The target is geranylgeranylglyceryl phosphate synthase from Methanospirillum hungatei JF-1.

Target sequence: MHTKWKTWAHVTKLDPDKHLTEDEIAEIATSGTDALILSGTLNITKDNMSQLRDQVKEYGLPLVVEPAGPESVIFHGIDLLYVASVMNTSDARWIVGKHRDWAMNPDIVWEKVIPEAYIVLNPNSAVGRVTGADCGISAEEVAAYASIADHYFKFPIVYIEYSGMYGNPDIVKRAGEAIDHAVLYYGGGIDSAEKAAEMAKYADTIVVGNAVYEKGVKTLLETVQAVQ

Starting minibinder sequence: ESLLTDSELENAKEAVSYLLNSFAAEYKFGGDKEAVLEDLAEMLLDIIRSIAKSAAEADPGVDEQDVYDEVYAMAAEMAQKHLDRLEAELSN

Here is the predicted structure of the unmutated complex.
Amino acid sequence: MHTKWKTWAHVTKLDPDKHLTEDEIAEIATSGTDALILSGTLNITKDNMSQLRDQVKEYGLPLVVEPAGPESVIFHGIDLLYVASVMNTSDARWIVGKHRDWAMNPDIVWEKVIPEAYIVLNPNSAVGRVTGADCGISAEEVAAYASIADHYFKFPIVYIEYSGMYGNPDIVKRAGEAIDHAVLYYGGGIDSAEKAAEMAKYADTIVVGNAVYEKGVKTLLETVQAVQ
Amino acid sequence: ESLLTDSELENAKEAVSYLLNSFAAEYKFGGDKEAVLEDLAEMLLDIIRSIAKSAAEADPGVDEQDVYDEVYAMAAEMAQKHLDRLEAELSN
């Protein structure tokens, strides 16, 4: 797993608090998506995170946890833990402060942790509100944050985060032009093959989440096929 | 019945939940629980104000203070439930 995740083109985000049938899980897991990200913000506990892990682990896909906070972190049976730092905030607690608090926990399996440089561009999202992210920044400012994340901080992931909103492909393109080593992730509002193909031109990895629940597994399959 | 749309209400719950979860480690392992709770309360009130402002801007038929009061009540209930869980964990 050490560097295999850097080659992923399409990943599917699943929410432990949202219901999927066994057939839907099987279709998602056999869709051709490269990995599953177990992630959610409402009513997420170690218990329901572990239950989702157990539902999907038989399919042999890489499993990633991307927690909103420490109460949803699990390590057992998980390949990677993605932990976000928000770049476009003036509040240092969302850059490093909350991470310090978490690191007081002696049970962290650091070998599984992959840091993400989040650039948050949806002001109506939970992460946008809570972190006070400056979501109105220009494409040039996004590219500058991406460049700092990659060249100065050495983050392995730069993640353009639009949550449930479809973003501006030019912003993603310019972020990609500004980085050399980090993998560029895009997440937000990919709910069709056309949108998946468009963002896949500029991002290394696209993340599809809400569409699974809002439009169904057939839509997810179409987004996988669009980037293969 | 809520003054928020279904989507606005879900987003509000997600923001409150996000904030509450982000303080769990500091509350459990930090040295000054009272200071942690004061920080949490200040940020929670800011989020409530932001949600109320956004809702009133989106719908002129909705009073900002009425939305604030609804979201405050919801957030206070969520916060108390969360703190009760954290205290139960510390007791075990």

All structures and binding outcomes here are model predictions, so experiments might show something different.

## Mutant 1

Problem: Does A24S/G61S bind worse than the parent sequence, here the starting design?

Solution: No, predicted binding is about the same, and neither swap is kept. In the binder's first helix, Ser24 hydrogen-bonds to target Glu71, which alanine simply rests against, and reaches target Pro70. Loop position 61 makes no lasting contact.

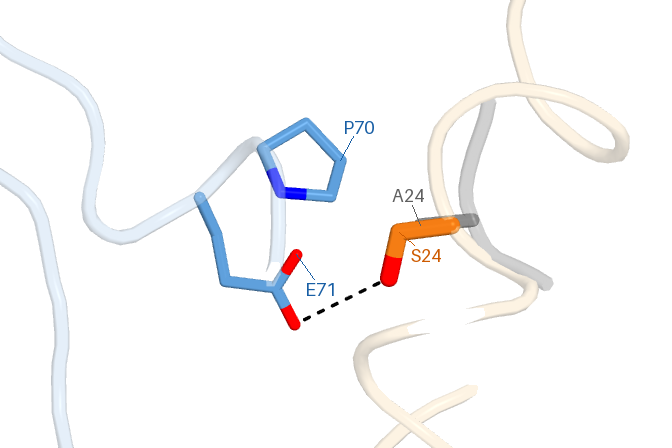
A24S beside target Pro70 and Glu71, with the old side chain gray, the new one orange and target residues blue. In every panel, a dashed line is a polar contact in that particular model; a bond that most other predictions lack is treated as absent in the text.

## Mutant 2

Problem: Compared with the parent sequence, does L19V/S50A improve binding?

Solution: No, predicted binding declines, so the parent stays. The shorter Val19 keeps target Val130 but loses Trp94. In the second helix, Ala50 lacks the hydroxyl that bonds to target Arg129. Either loss could matter.

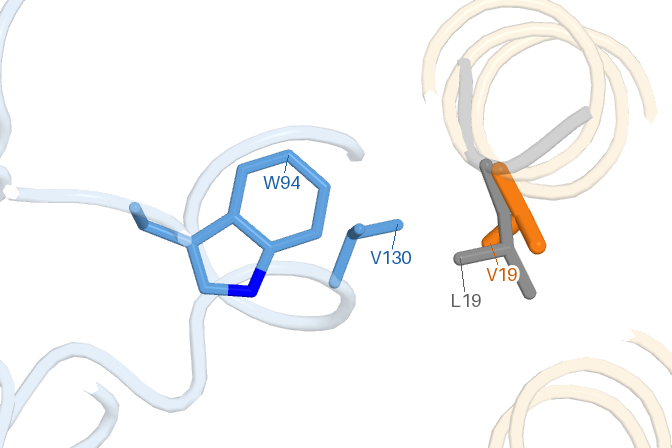
L19V with target Trp94 and Val130.

## Mutant 3

Problem: Would M43W/L86R help or hurt the interaction?

Solution: It is predicted to hurt, and is dropped. Trp43 adds contact with target Lys98, and third-helix Arg86 forms a salt bridge with target Glu71. However, binder Leu19 and Phe23 lose target Trp94 and Lys98 respectively, perhaps crowded out by the bulky new ring.

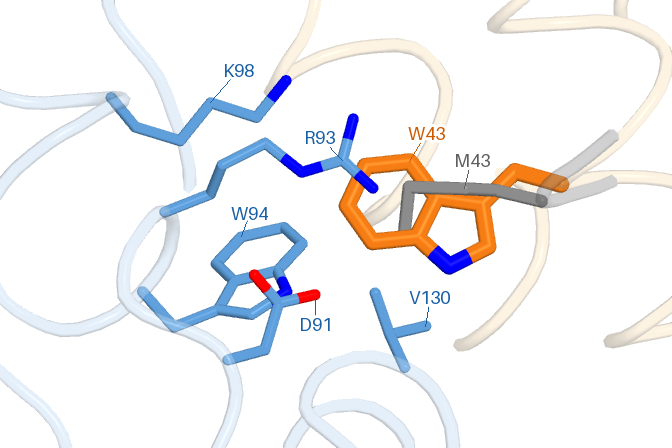
M43W near target Arg93, Trp94 and Lys98.

## Mutant 4

Problem: What does L19Y/A25E/I51Y do to affinity?

Solution: It lowers predicted affinity sharply, and is discarded. Tyr19 adds a hydrogen bond to the target's Val130 backbone, and Tyr51 retains target Arg129. Glu25 reaches target Pro70 and Trp102 but brings negative charge beside Asp101, a possible penalty. Binder Ser17 also loses target Thr41 and Leu42.

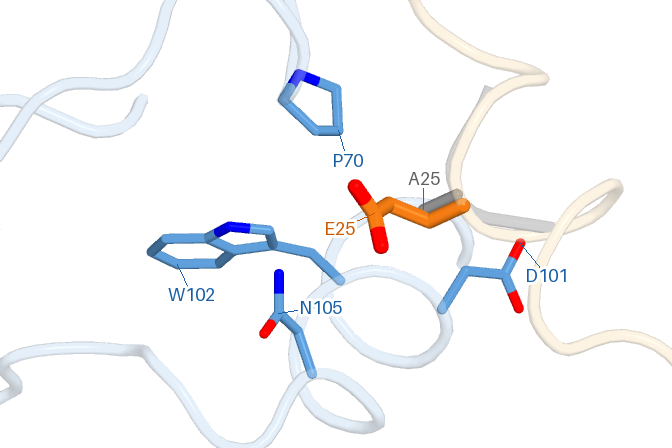
A25E among target Pro70, Asp101 and Trp102.

## Mutant 5

Problem: How does predicted affinity change with D39E/I47V?

Solution: Predicted affinity rises slightly, making this the parent sequence. Both swaps sit in the second helix. The longer Glu39 forms a salt bridge with target Arg93, which aspartate only grazes, while Val47 preserves contact with target Val130. The bridge plausibly helps, though neither swap is tested alone.

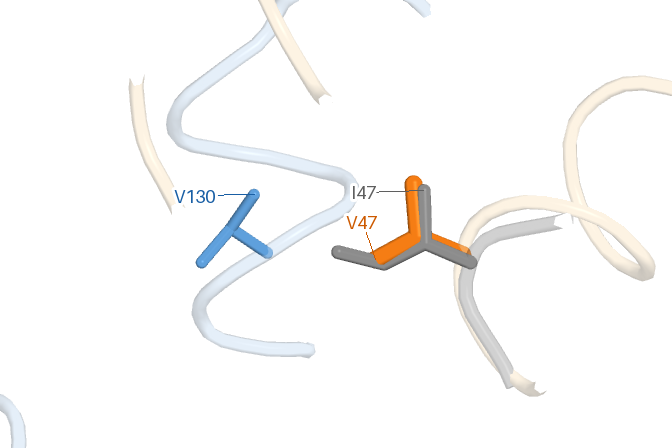
I47V beside target Val130.

## Mutant 6

Problem: Is F29N/H82K a worse binder than the parent sequence?

Solution: No, modelled binding is similar, and the parent stands. Asn29 hydrogen-bonds to target Asn105, whereas the parent's phenylalanine has no stable partner. Third-helix Lys82, like histidine, only brushes target Glu71.

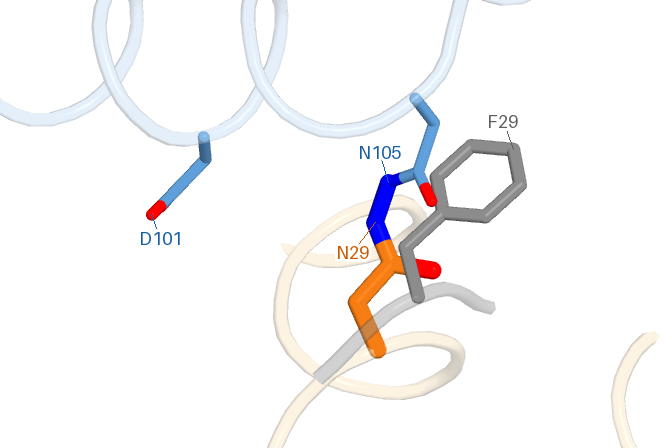
F29N near target Asp101 and Asn105.

## Mutant 7

Problem: Does the A15Q/S22D version improve on the parent's binding?

Solution: No, predicted binding declines steeply, and both swaps are rejected. The parent's small Ala15 and Ser22 lie against target Ala126 and Trp94 respectively. Added bulk or a buried charge may fit poorly there, but the mutant cannot be placed reliably, so its contacts are unknown.

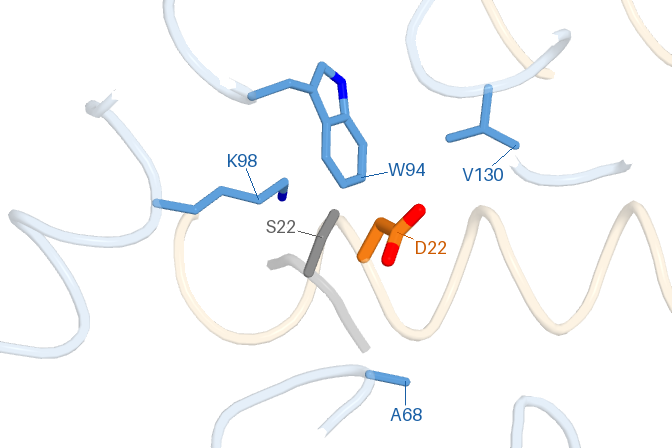
S22D with target Ala68, Trp94, Lys98 and Val130.

## Mutant 8

Problem: Would F23Y/H82K help or hurt?

Solution: Neither, by prediction, so the parent remains. Tyr23 keeps phenylalanine's contact with target Lys98 and adds a hydrogen bond to Arg93, while binder Lys82 finds no steady partner. An extra hydrogen bond need not bring a net gain.

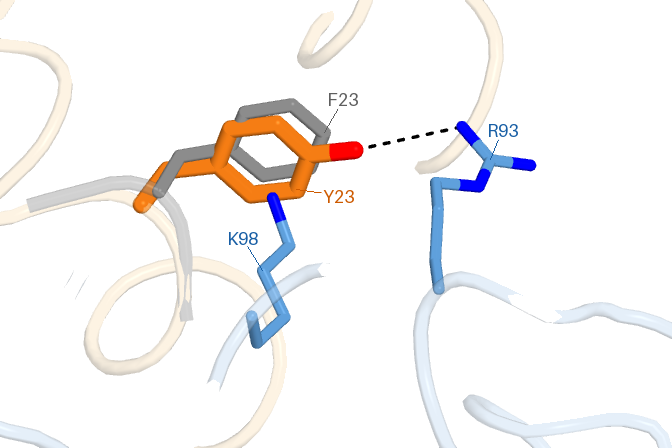
F23Y beside target Arg93 and Lys98.

## Mutant 9

Problem: What effect does A15I/Y18L/E26N have on affinity?

Solution: It lowers computed affinity, and is set aside. Ile15 extends to target Arg129 and Val130, but Leu18 gives up target Ala68 and Ala126 while gaining Thr41. Binder Asn26 trades a salt bridge with target Lys98 for a hydrogen bond to Asp101. Losing the broad aromatic ring is one possible cause.

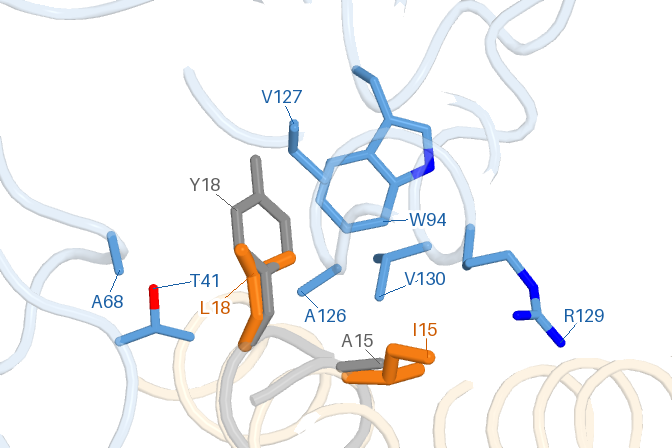
Y18L and A15I among target Thr41, Ala68, Ala126, Val127 and Val130.

## Mutant 10

Problem: What change in predicted affinity follows F29N/K53E/H82K?

Solution: Predicted affinity edges up, and all three swaps carry forward. Asn29 now hydrogen-bonds to the target's Asp101 backbone, and Lys82 replaces binder Lys28 in a salt bridge with target Glu71. Only K53E distinguishes this from mutant 6, yet position 53 has no steady target contact before or after, so its effect may be indirect.

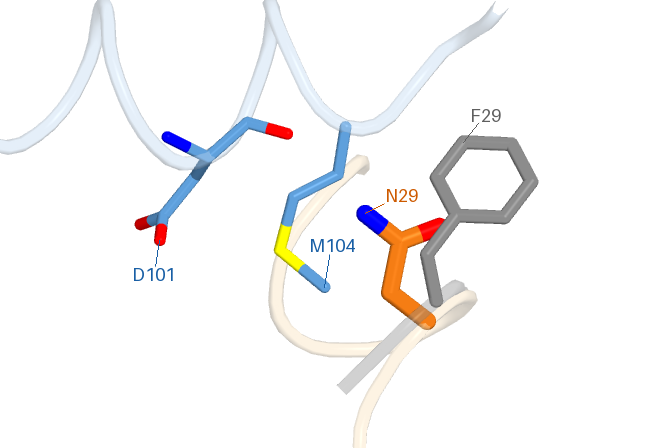
F29N with target Asp101 and Met104.

## Mutant 11

Problem: Is binding worse after S54D/M78Y/L86K than in the parent sequence?

Solution: Yes, it is predicted to be far worse, so nothing is kept. Asp54 exchanges hydrogen bonds to target Asn124 and Arg129 for a salt bridge with Arg129. In the third helix, Tyr78 engages target Leu42 and Asn43, and Lys86 pairs with target Glu71. Binder Tyr18, Ala24 and Ala25 lose some former contacts, suggesting the first helix is displaced.

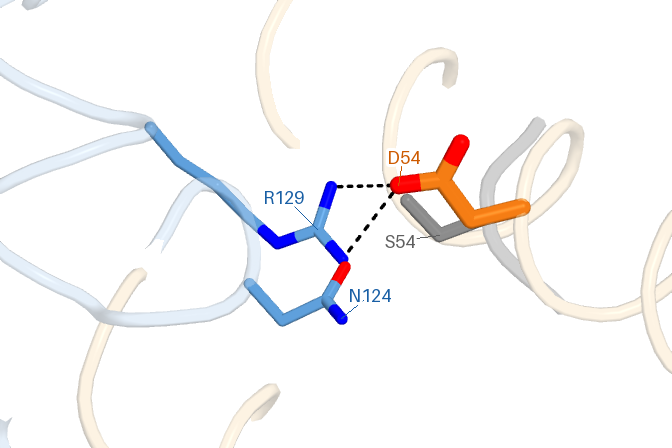
S54D beside target Asn124 and Arg129.

## Mutant 12

Problem: Relative to the parent sequence, does E10Y/S17A/A24S improve binding?

Solution: Yes, predicted binding improves, and this becomes the parent. Tyr10 replaces a salt bridge to target Lys18 with packing against Lys18 and Leu42. Ala17 gives up a hydrogen bond to the target's Thr41 backbone and nestles against Thr41 and Leu42. Ser24 again bonds to target Glu71. Since mutant 1 carries A24S without gain, nonpolar packing around target Leu42 is a plausible explanation.

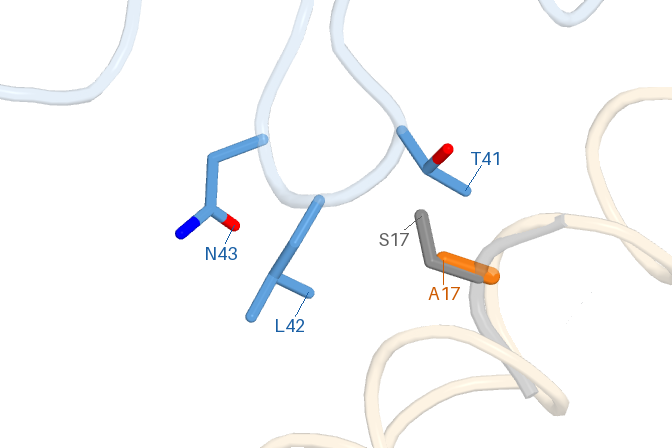
S17A near target Thr41, Leu42 and Asn43.

## Mutant 13

Problem: Does E34D/S54D/E57K help or hurt the interaction?

Solution: Neither, as modelled, and the parent is retained. Second-helix positions 34 and 57 make no lasting target contact. Asp54 turns a hydrogen bond with target Arg129 into a salt bridge. Its tolerance here suggests that S54D alone does not explain mutant 11.

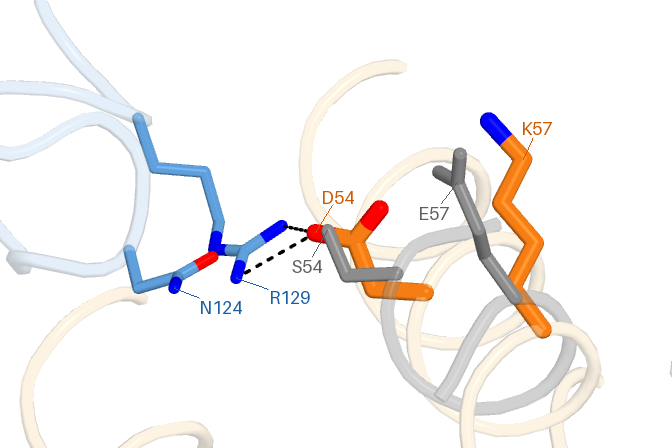
S54D and E57K with target Asn124 and Arg129.

## Mutant 14

Problem: What does N11D/L40S/M43E do to affinity?

Solution: It leaves predicted affinity about unchanged, and is not adopted. Binder positions 11 and 40 hold no steady target contact either way. Glu43 replaces methionine's packing against target Arg93 and Trp94 with a salt bridge to Arg93, possibly an even trade.

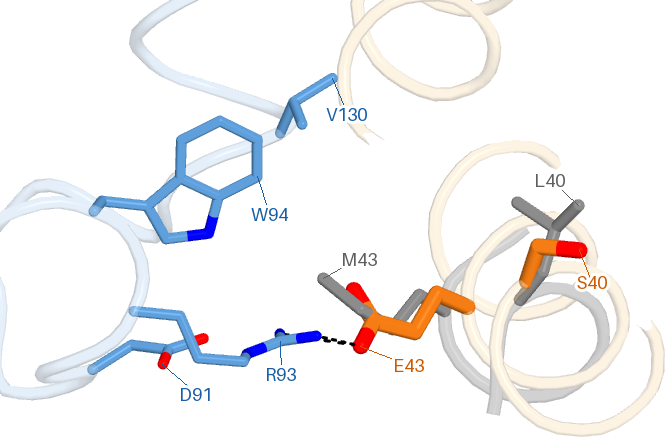
M43E and L40S with target Asp91, Arg93, Trp94 and Val130.

## What the target wants

The best design is mutant 12, which carries E10Y/S17A/A24S/F29N/D39E/I47V/K53E/H82K and is predicted to bind far better than the start.

Final sequence: ESLLTDSELYNAKEAVAYLLNSFSAEYKNGGDKEAVLEELAEMLLDVIRSIAESAAEADPGVDEQDVYDEVYAMAAEMAQKKLDRLEAELSN

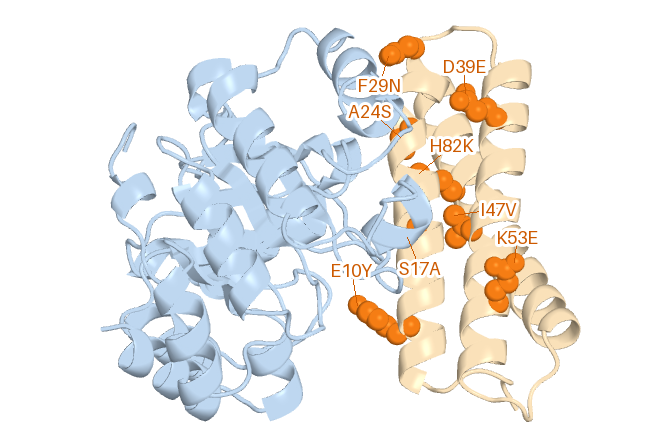
The final complex, with the target pale blue, the binder pale orange and side chains that differ from the start as orange spheres.

The predictions favor a first helix that carries most of the interface through close packing: aromatic Tyr10 and small Ala17 at target Leu42, Tyr18 and Leu19 across target Trp94, Val127 and Val130, and small residues at binder positions 15 and 22.

Around this core, they favor polar partners: Ser24 and Lys82 for target Glu71, Asn29 for the target's Asp101 backbone, Glu39 for target Arg93, and Ser50 for target Arg129.

They disfavor mutants that shrink binder positions 18, 19 or 50, put acids at 22 or 25, add large rings at 43 or 78, or place positive charge at 86. Each of these swaps comes with others, so individual blame remains uncertain.